Side-chain changes in a minibinder against an SCP domain-containing protein

The target is an SCP domain-containing protein from Deinococcus puniceus, possibly just one domain of it. Its site combines an exposed strand, a neighbouring helix and the surrounding loops, and a 66-residue minibinder lays its own third strand alongside that strand. All structures and binding changes described here are computational predictions, not laboratory observations.

Target sequence: MPALPPVPAAAPSRAESELLALVNEFRTSGTLYGDASLRVGTCAAAFSPRPPLGSAAPLAAAAQSHANYLGFNPYSGHSEVGGRPYFTGIGPAERLQVAHLPNAFAGLWPHLAAWGETAAYGYPTARSVLAAWLASPLHCAVLMNPEMTHVGVAYMDSSAAINHHVWVQVFAAYH

Starting binder, the first baseline: PSLEELLEAKDFLEKNFAVKVEIKEKYVILEQDPNPNFPNDSPVMKVSHKTFLEIYEAFKKIKAAQ

Folding the sequences together gives this model.
Amino acid sequence: MPALPPVPAAAPSRAESELLALVNEFRTSGTLYGDASLRVGTCAAAFSPRPPLGSAAPLAAAAQSHANYLGFNPYSGHSEVGGRPYFTGIGPAERLQVAHLPNAFAGLWPHLAAWGETAAYGYPTARSVLAAWLASPLHCAVLMNPEMTHVGVAYMDSSAAINHHVWVQVFAAYH
Amino acid sequence: PSLEELLEAKDFLEKNFAVKVEIKEKYVILEQDPNPNFPNDSPVMKVSHKTFLEIYEAFKKIKAAQ
């Protein structure tokens, strides 16, 4: 199995740091901010606790690229159209491949057994977007997937964007 | 897992949760289009056959609780 990917060179934003911390709190405990009232809904009941996810530079890069695309183009979920601003790949697998092209990461790509992606816009805080994802069964399954070992998170908002408060998470199994 | 087990899980998820399921030789792709209740929200993942069946079991629990 390949070595763990390097920690991202740039520090995440406050919003991105908060989302990662909340995801790992929920994965390990089924609660948010230590508040058991935030276990409302079926996600905590359906999935056993999971180990926390590590950060990975190629995943953060993939997440940021797609968040930029989603902010500046008509909202397309997990797809991108070539030739548009911030295009990096048609789908998540292609964007993950691109994110692993740097020499430091090249050996990690062939070992991705699993991956996942969540995307949303219009949620002004990490807490609000995570609450929405936890209320959605398939988003819950992505967040609680037992194969995943690492995540990259991105938040994008700009006055020049078409879509605001864009959130993307990219998950992978580096085993 | 057998193809029959995988197809049973696919049918359940598609019928009860509007999850699009594509079963491949070594993995499964699960995704959902944005829908009227969550129009700016979508997920997608690639998982092993084993994990796909574990997700199916979790969704059965979710369905039973509704």

What happens with tyrosine in place of the binder's Phe17, which rests on target Pro137, and arginine in place of Lys46, which pairs backbones with target Trp115? Predicted affinity falls, and the baseline stays. Both contacts survive, and Arg46 adds a hydrogen bond to the backbone of target Ala113. The contacts do not explain the loss, and neither substitution can be blamed alone.

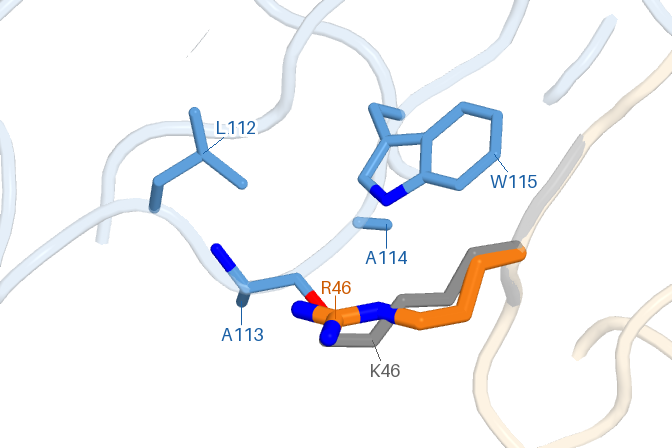
Arginine (orange) in place of Lys46 (gray), with target Ala113 and Trp115 among the residues in blue. Only one of the repeated predictions is pictured each time, with dashes for its possible hydrogen bonds; the text follows the consensus of the predictions, so the two can differ.

How does the third strand take alanine in place of Pro43 and lysine in place of Val44? The proline touches target Leu138 and His139, the valine target His78, Trp115 and Glu117. This candidate is a better predicted binder and becomes the baseline. Ala43 keeps the proline's partners and adds a backbone hydrogen bond to target His78, while Lys44 reaches target Pro92. Gaining the backbone NH that proline lacks may help, though either substitution could be responsible.

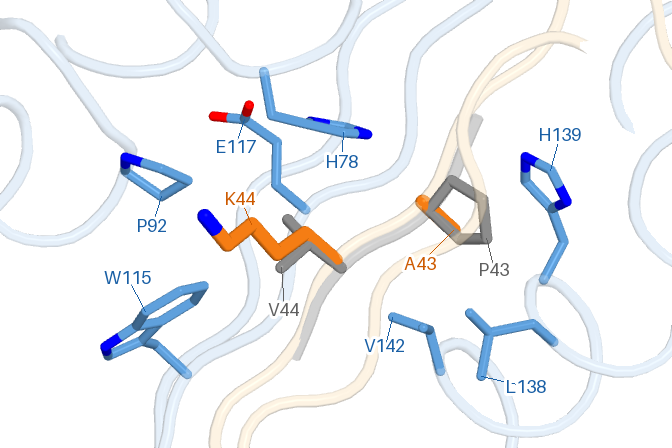
Alanine in place of Pro43 and lysine in place of Val44, with target His78, Pro92, Trp115 and Leu138.

What about serine in place of Ala43, which sits against target Leu138 and His139? The modelled interaction gets weaker, so alanine stays. Serine keeps the backbone bond to target His78 but trades target Leu138 for Thr118. A hydroxyl probably suits this partly nonpolar spot less well than a plain methyl group.

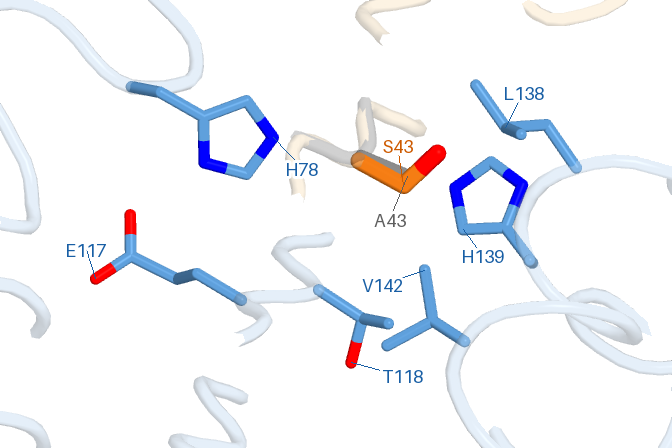
Serine in place of Ala43, with target Thr118, Leu138 and His139.

What follows from threonine in place of Asn40, a loop residue against target Tyr121 and Tyr123, plus tyrosine in place of Ala43, beside target Leu138 and His139? The candidate comes out far behind in the prediction. Thr40 keeps the backbone pairing with target Tyr121 but loses the side-chain hydrogen bond. Tyr43 adds contact with target Thr118 and Val142, while binder Leu30 parts from target Leu138. Crowding by the ring is plausible, but this pair cannot establish it.

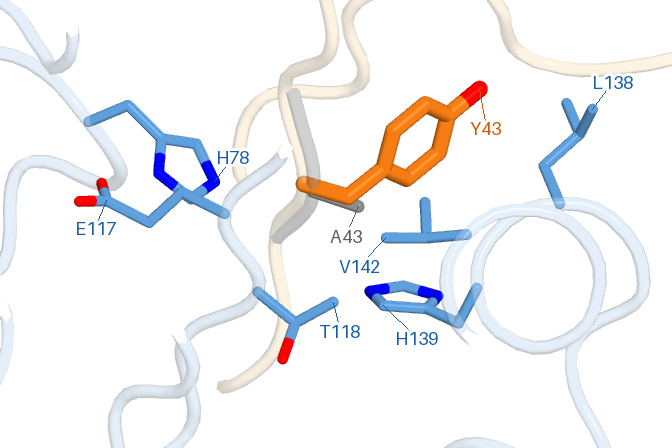
Tyrosine in place of Ala43, with target Thr118, Leu138, His139 and Val142.

How does the binder fare with tyrosine in place of Met45 and methionine in place of Phe59? The strand's Met45 touches target Ala141 and Val142, and the second helix's Phe59 covers target Pro137, Leu138 and Ala141. Predicted affinity falls sharply, and both are discarded. Tyr45 meets target Gly116, Thr118 and Val142, but neither new residue touches target Ala141, and binder Leu30 and Ala43 lose target Leu138. Together the substitutions seem to disrupt a fitted hydrophobic patch.

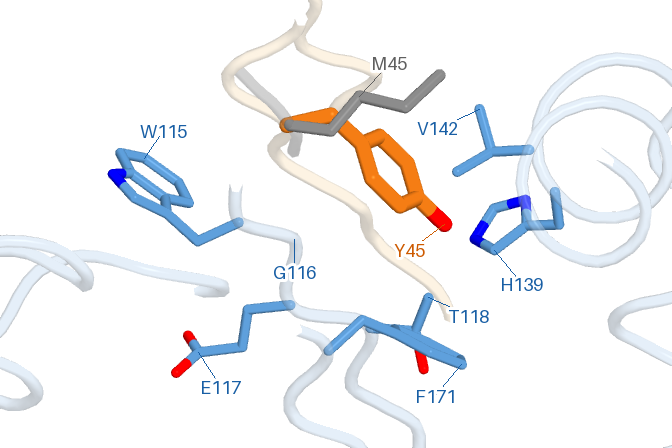
Tyrosine in place of Met45, with target Gly116, Thr118 and Val142.

Does glycine in place of Ala58, a second-helix residue lying on target Ala46 and Phe47, make a difference? Predicted affinity is about the same, and the baseline stands. Glycine hardly reaches either partner, and binder Ile29 loses target Trp115, suggesting that these contacts contribute little.

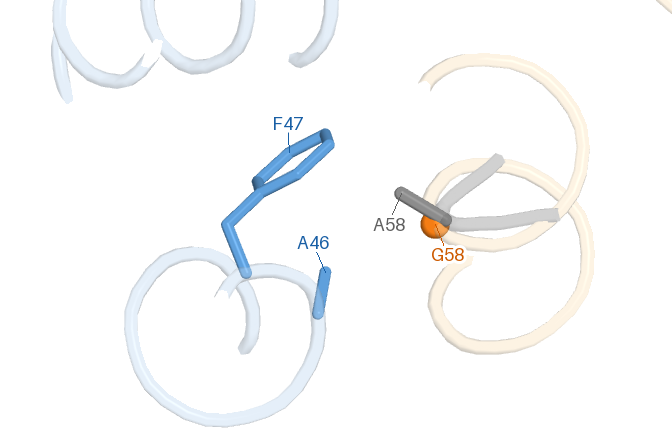
Glycine in place of Ala58, with target Ala46 and Phe47.

What does tyrosine in place of Ala43 do alone, where the methyl group meets target Leu138 and His139? The result is a much poorer predicted binder. The ring again reaches target Thr118 and Val142, while binder Leu30 loses target Leu138 and binder Ser42 loses its hydrogen bond to target Tyr75. Tyrosine here is thus enough for a large loss, probably because its bulk displaces neighbouring contacts.

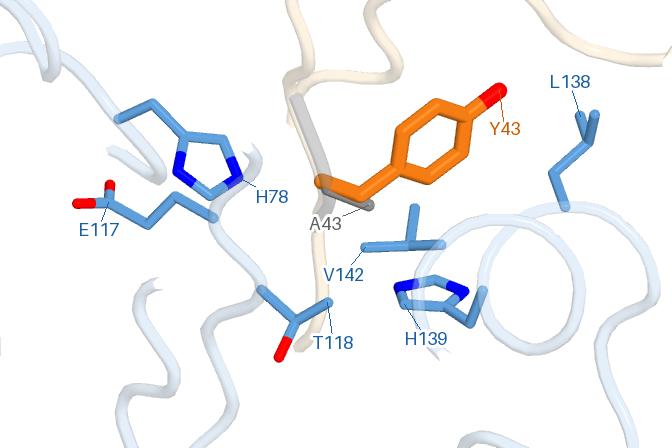
Tyrosine in place of Ala43, with target His78, Thr118, Leu138 and Val142.

What comes of lysine in place of Ser48, a loop residue that hydrogen-bonds to target Glu147 through both backbone and side chain? The modelled interaction is essentially unchanged, and serine stays. Lysine keeps the backbone bond and lies against the glutamate. Attraction between the charges may simply offset the lost hydroxyl bond.

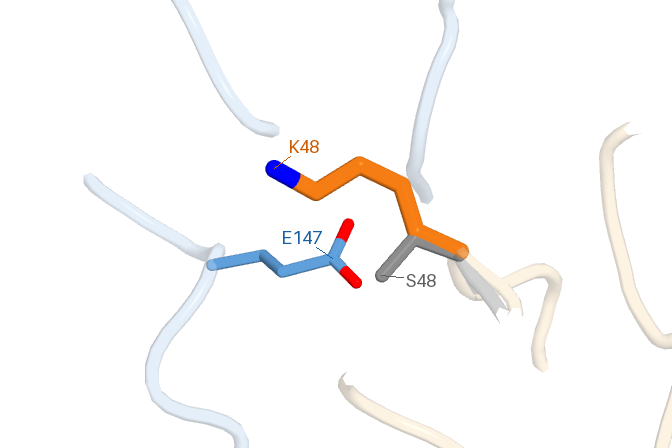
Lysine in place of Ser48, with target Glu147.

How about methionine in place of Asp41, a third-strand residue that in this baseline touches and hydrogen-bonds to target Tyr123? Predicted affinity rises, making this the new baseline. Methionine settles among target Ala120, Ala132, Trp133 and His139, and binder Phe38 gains contact with target Ala135 and Pro137. A flexible, uncharged side chain likely fills this largely nonpolar pocket without the cost of burying a carboxylate.

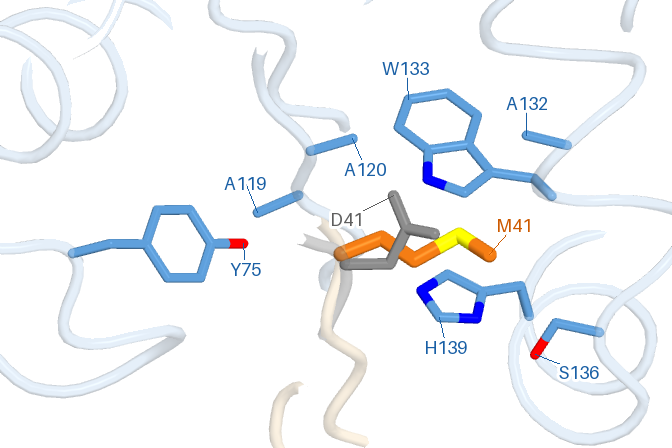
Methionine in place of Asp41, with target Ala120, Ala132, Trp133 and His139.

What is the effect of aspartate in place of Asn40, which hydrogen-bonds to target Tyr121, with valine in place of Thr51, which bonds to target Glu147 from the second helix? The candidate draws roughly level in the prediction and is not kept. Asp40 retains the backbone pairing and bonds to target Tyr123, while Val51 rests on target Pro146 and Glu147 without a hydrogen bond. Both may be tolerated, or their effects may cancel.

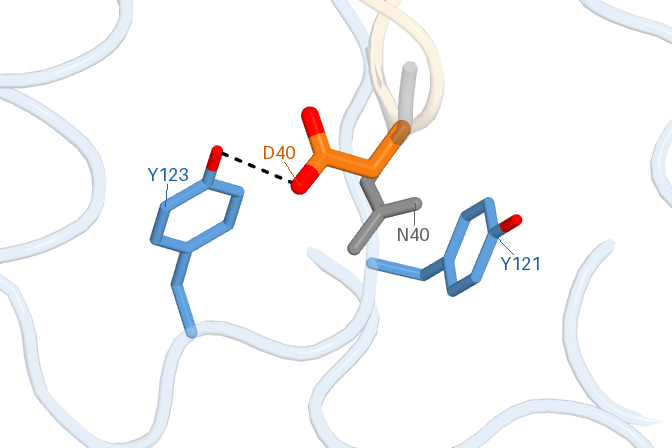
Aspartate in place of Asn40, with target Tyr121 and Tyr123.

Does anything shift with isoleucine in place of Lys44, which lies across target His78, Pro92 and Trp115? Predicted affinity barely moves, so lysine remains. Isoleucine loses target Pro92 but keeps the other two partners and the backbone pairing with target Glu117. Neither the lysine's charge nor its reach appears essential.

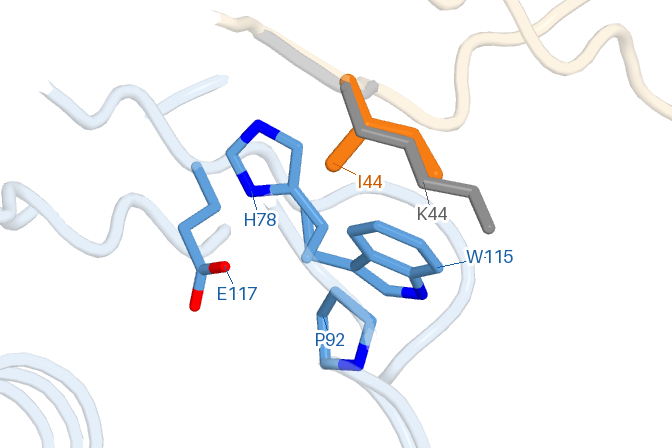
Isoleucine in place of Lys44, with target His78, Pro92, Trp115 and Glu117.

And histidine in place of Asn40, whose backbone and side chain both bond to target Tyr121? The modelled interaction holds steady, as does the baseline. Histidine reproduces both bonds and the packing, which probably makes it an adequate stand-in. Binder Lys46 loses its contacts with target Leu112 and Ala113 at no evident cost.

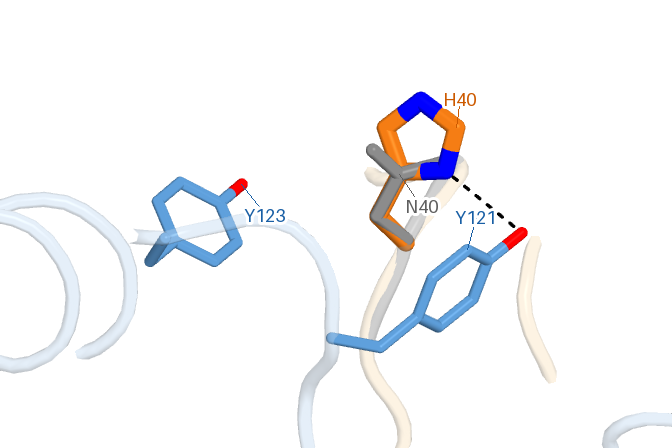
Histidine in place of Asn40, with target Tyr121 and Tyr123.

What results from glutamine in place of Glu31, a second-strand residue that only grazes target His78 and Leu138? This is a comparable predicted binder and is not carried forward. Glutamine merely brushes target Leu138, so the position seems too peripheral for its charge to matter.

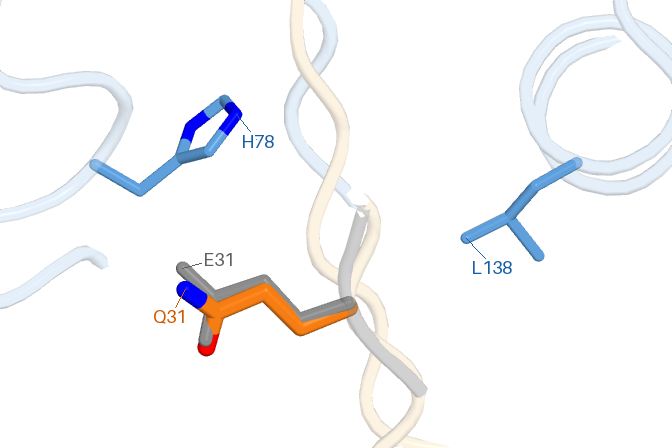
Glutamine in place of Glu31, with target His78 and Leu138.

How do tryptophan in place of Gln32 and glutamine in place of Ser42 fare together? Gln32, on the second strand, scarcely meets target Ser136 and Leu138, whereas the serine's hydroxyl bonds to target Tyr75 and His78. The candidate comes out behind in the prediction and is dropped. Trp32 leans on target Leu138, and Gln42 keeps the bond to target Tyr75 but loses those to His78. Binder Ile29, Pro34 and Phe38 also lose contacts. Glutamine may be too long for the serine's niche, though the tryptophan could equally be at fault.

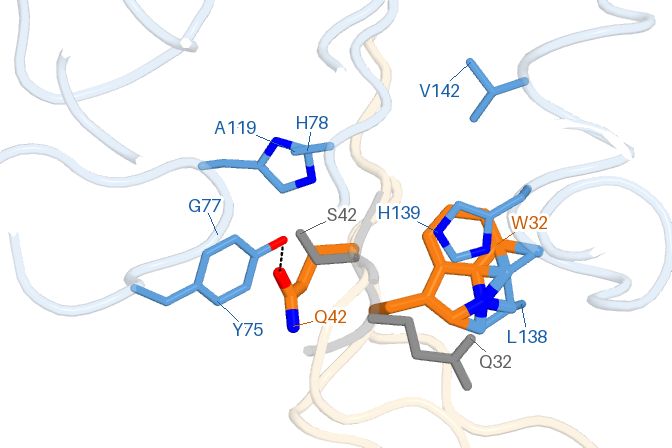
Tryptophan in place of Gln32 and glutamine in place of Ser42, with target Tyr75, His78 and Leu138.

What about isoleucine in place of Leu30, which rests on target Leu138, with glutamine in place of Glu31, at the fringe of target His78 and Leu138? Predicted affinity is much the same, and the baseline is retained. Ile30 still meets target Leu138, Gln31 only skims it, and binder Gln32 gains a hydrogen bond to target Ser136. One branched hydrophobic side chain apparently serves about as well as the other.

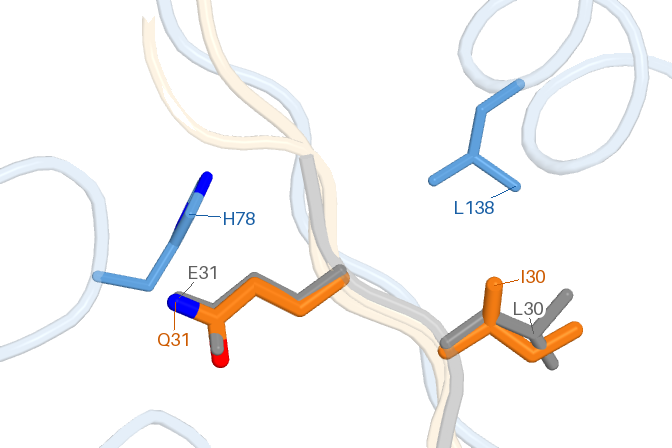
Isoleucine in place of Leu30 and glutamine in place of Glu31, with target His78 and Leu138.

The best design overall carries methionine in place of Asp41, alanine in place of Pro43 and lysine in place of Val44. It is a far better predicted binder than the start, and its interface is modelled with confidence.

Final sequence: PSLEELLEAKDFLEKNFAVKVEIKEKYVILEQDPNPNFPNMSAKMKVSHKTFLEIYEAFKKIKAAQ

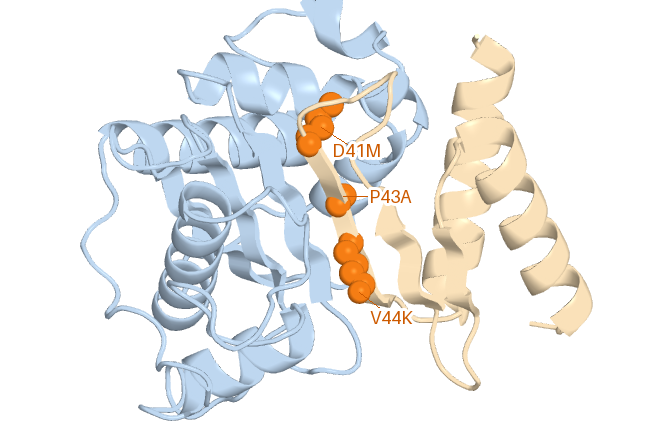
The whole final complex, with the target pale blue, the binder pale orange and the side chains that differ from the start as orange spheres.

The predictions favor a binder whose backbone, at positions 40, 42, 44 and 46, pairs with target Tyr121, Ala119, Glu117 and Trp115. Along that stretch they favor methionine at 41 for the pocket by target Trp133, a small nonpolar alanine at 43 and probably serine at 42 for target Tyr75 and His78. Hydrophobic side chains at binder positions 17, 30, 45 and 59 cover the target helix from Pro137 to Val142 and appear worth preserving. Binder positions 31, 40, 44, 48 and 58 tolerate some variation. The changes to avoid are serine and especially tyrosine at 43, along with the paired substitutions at 45 and 59, at 32 and 42, and at 17 and 46.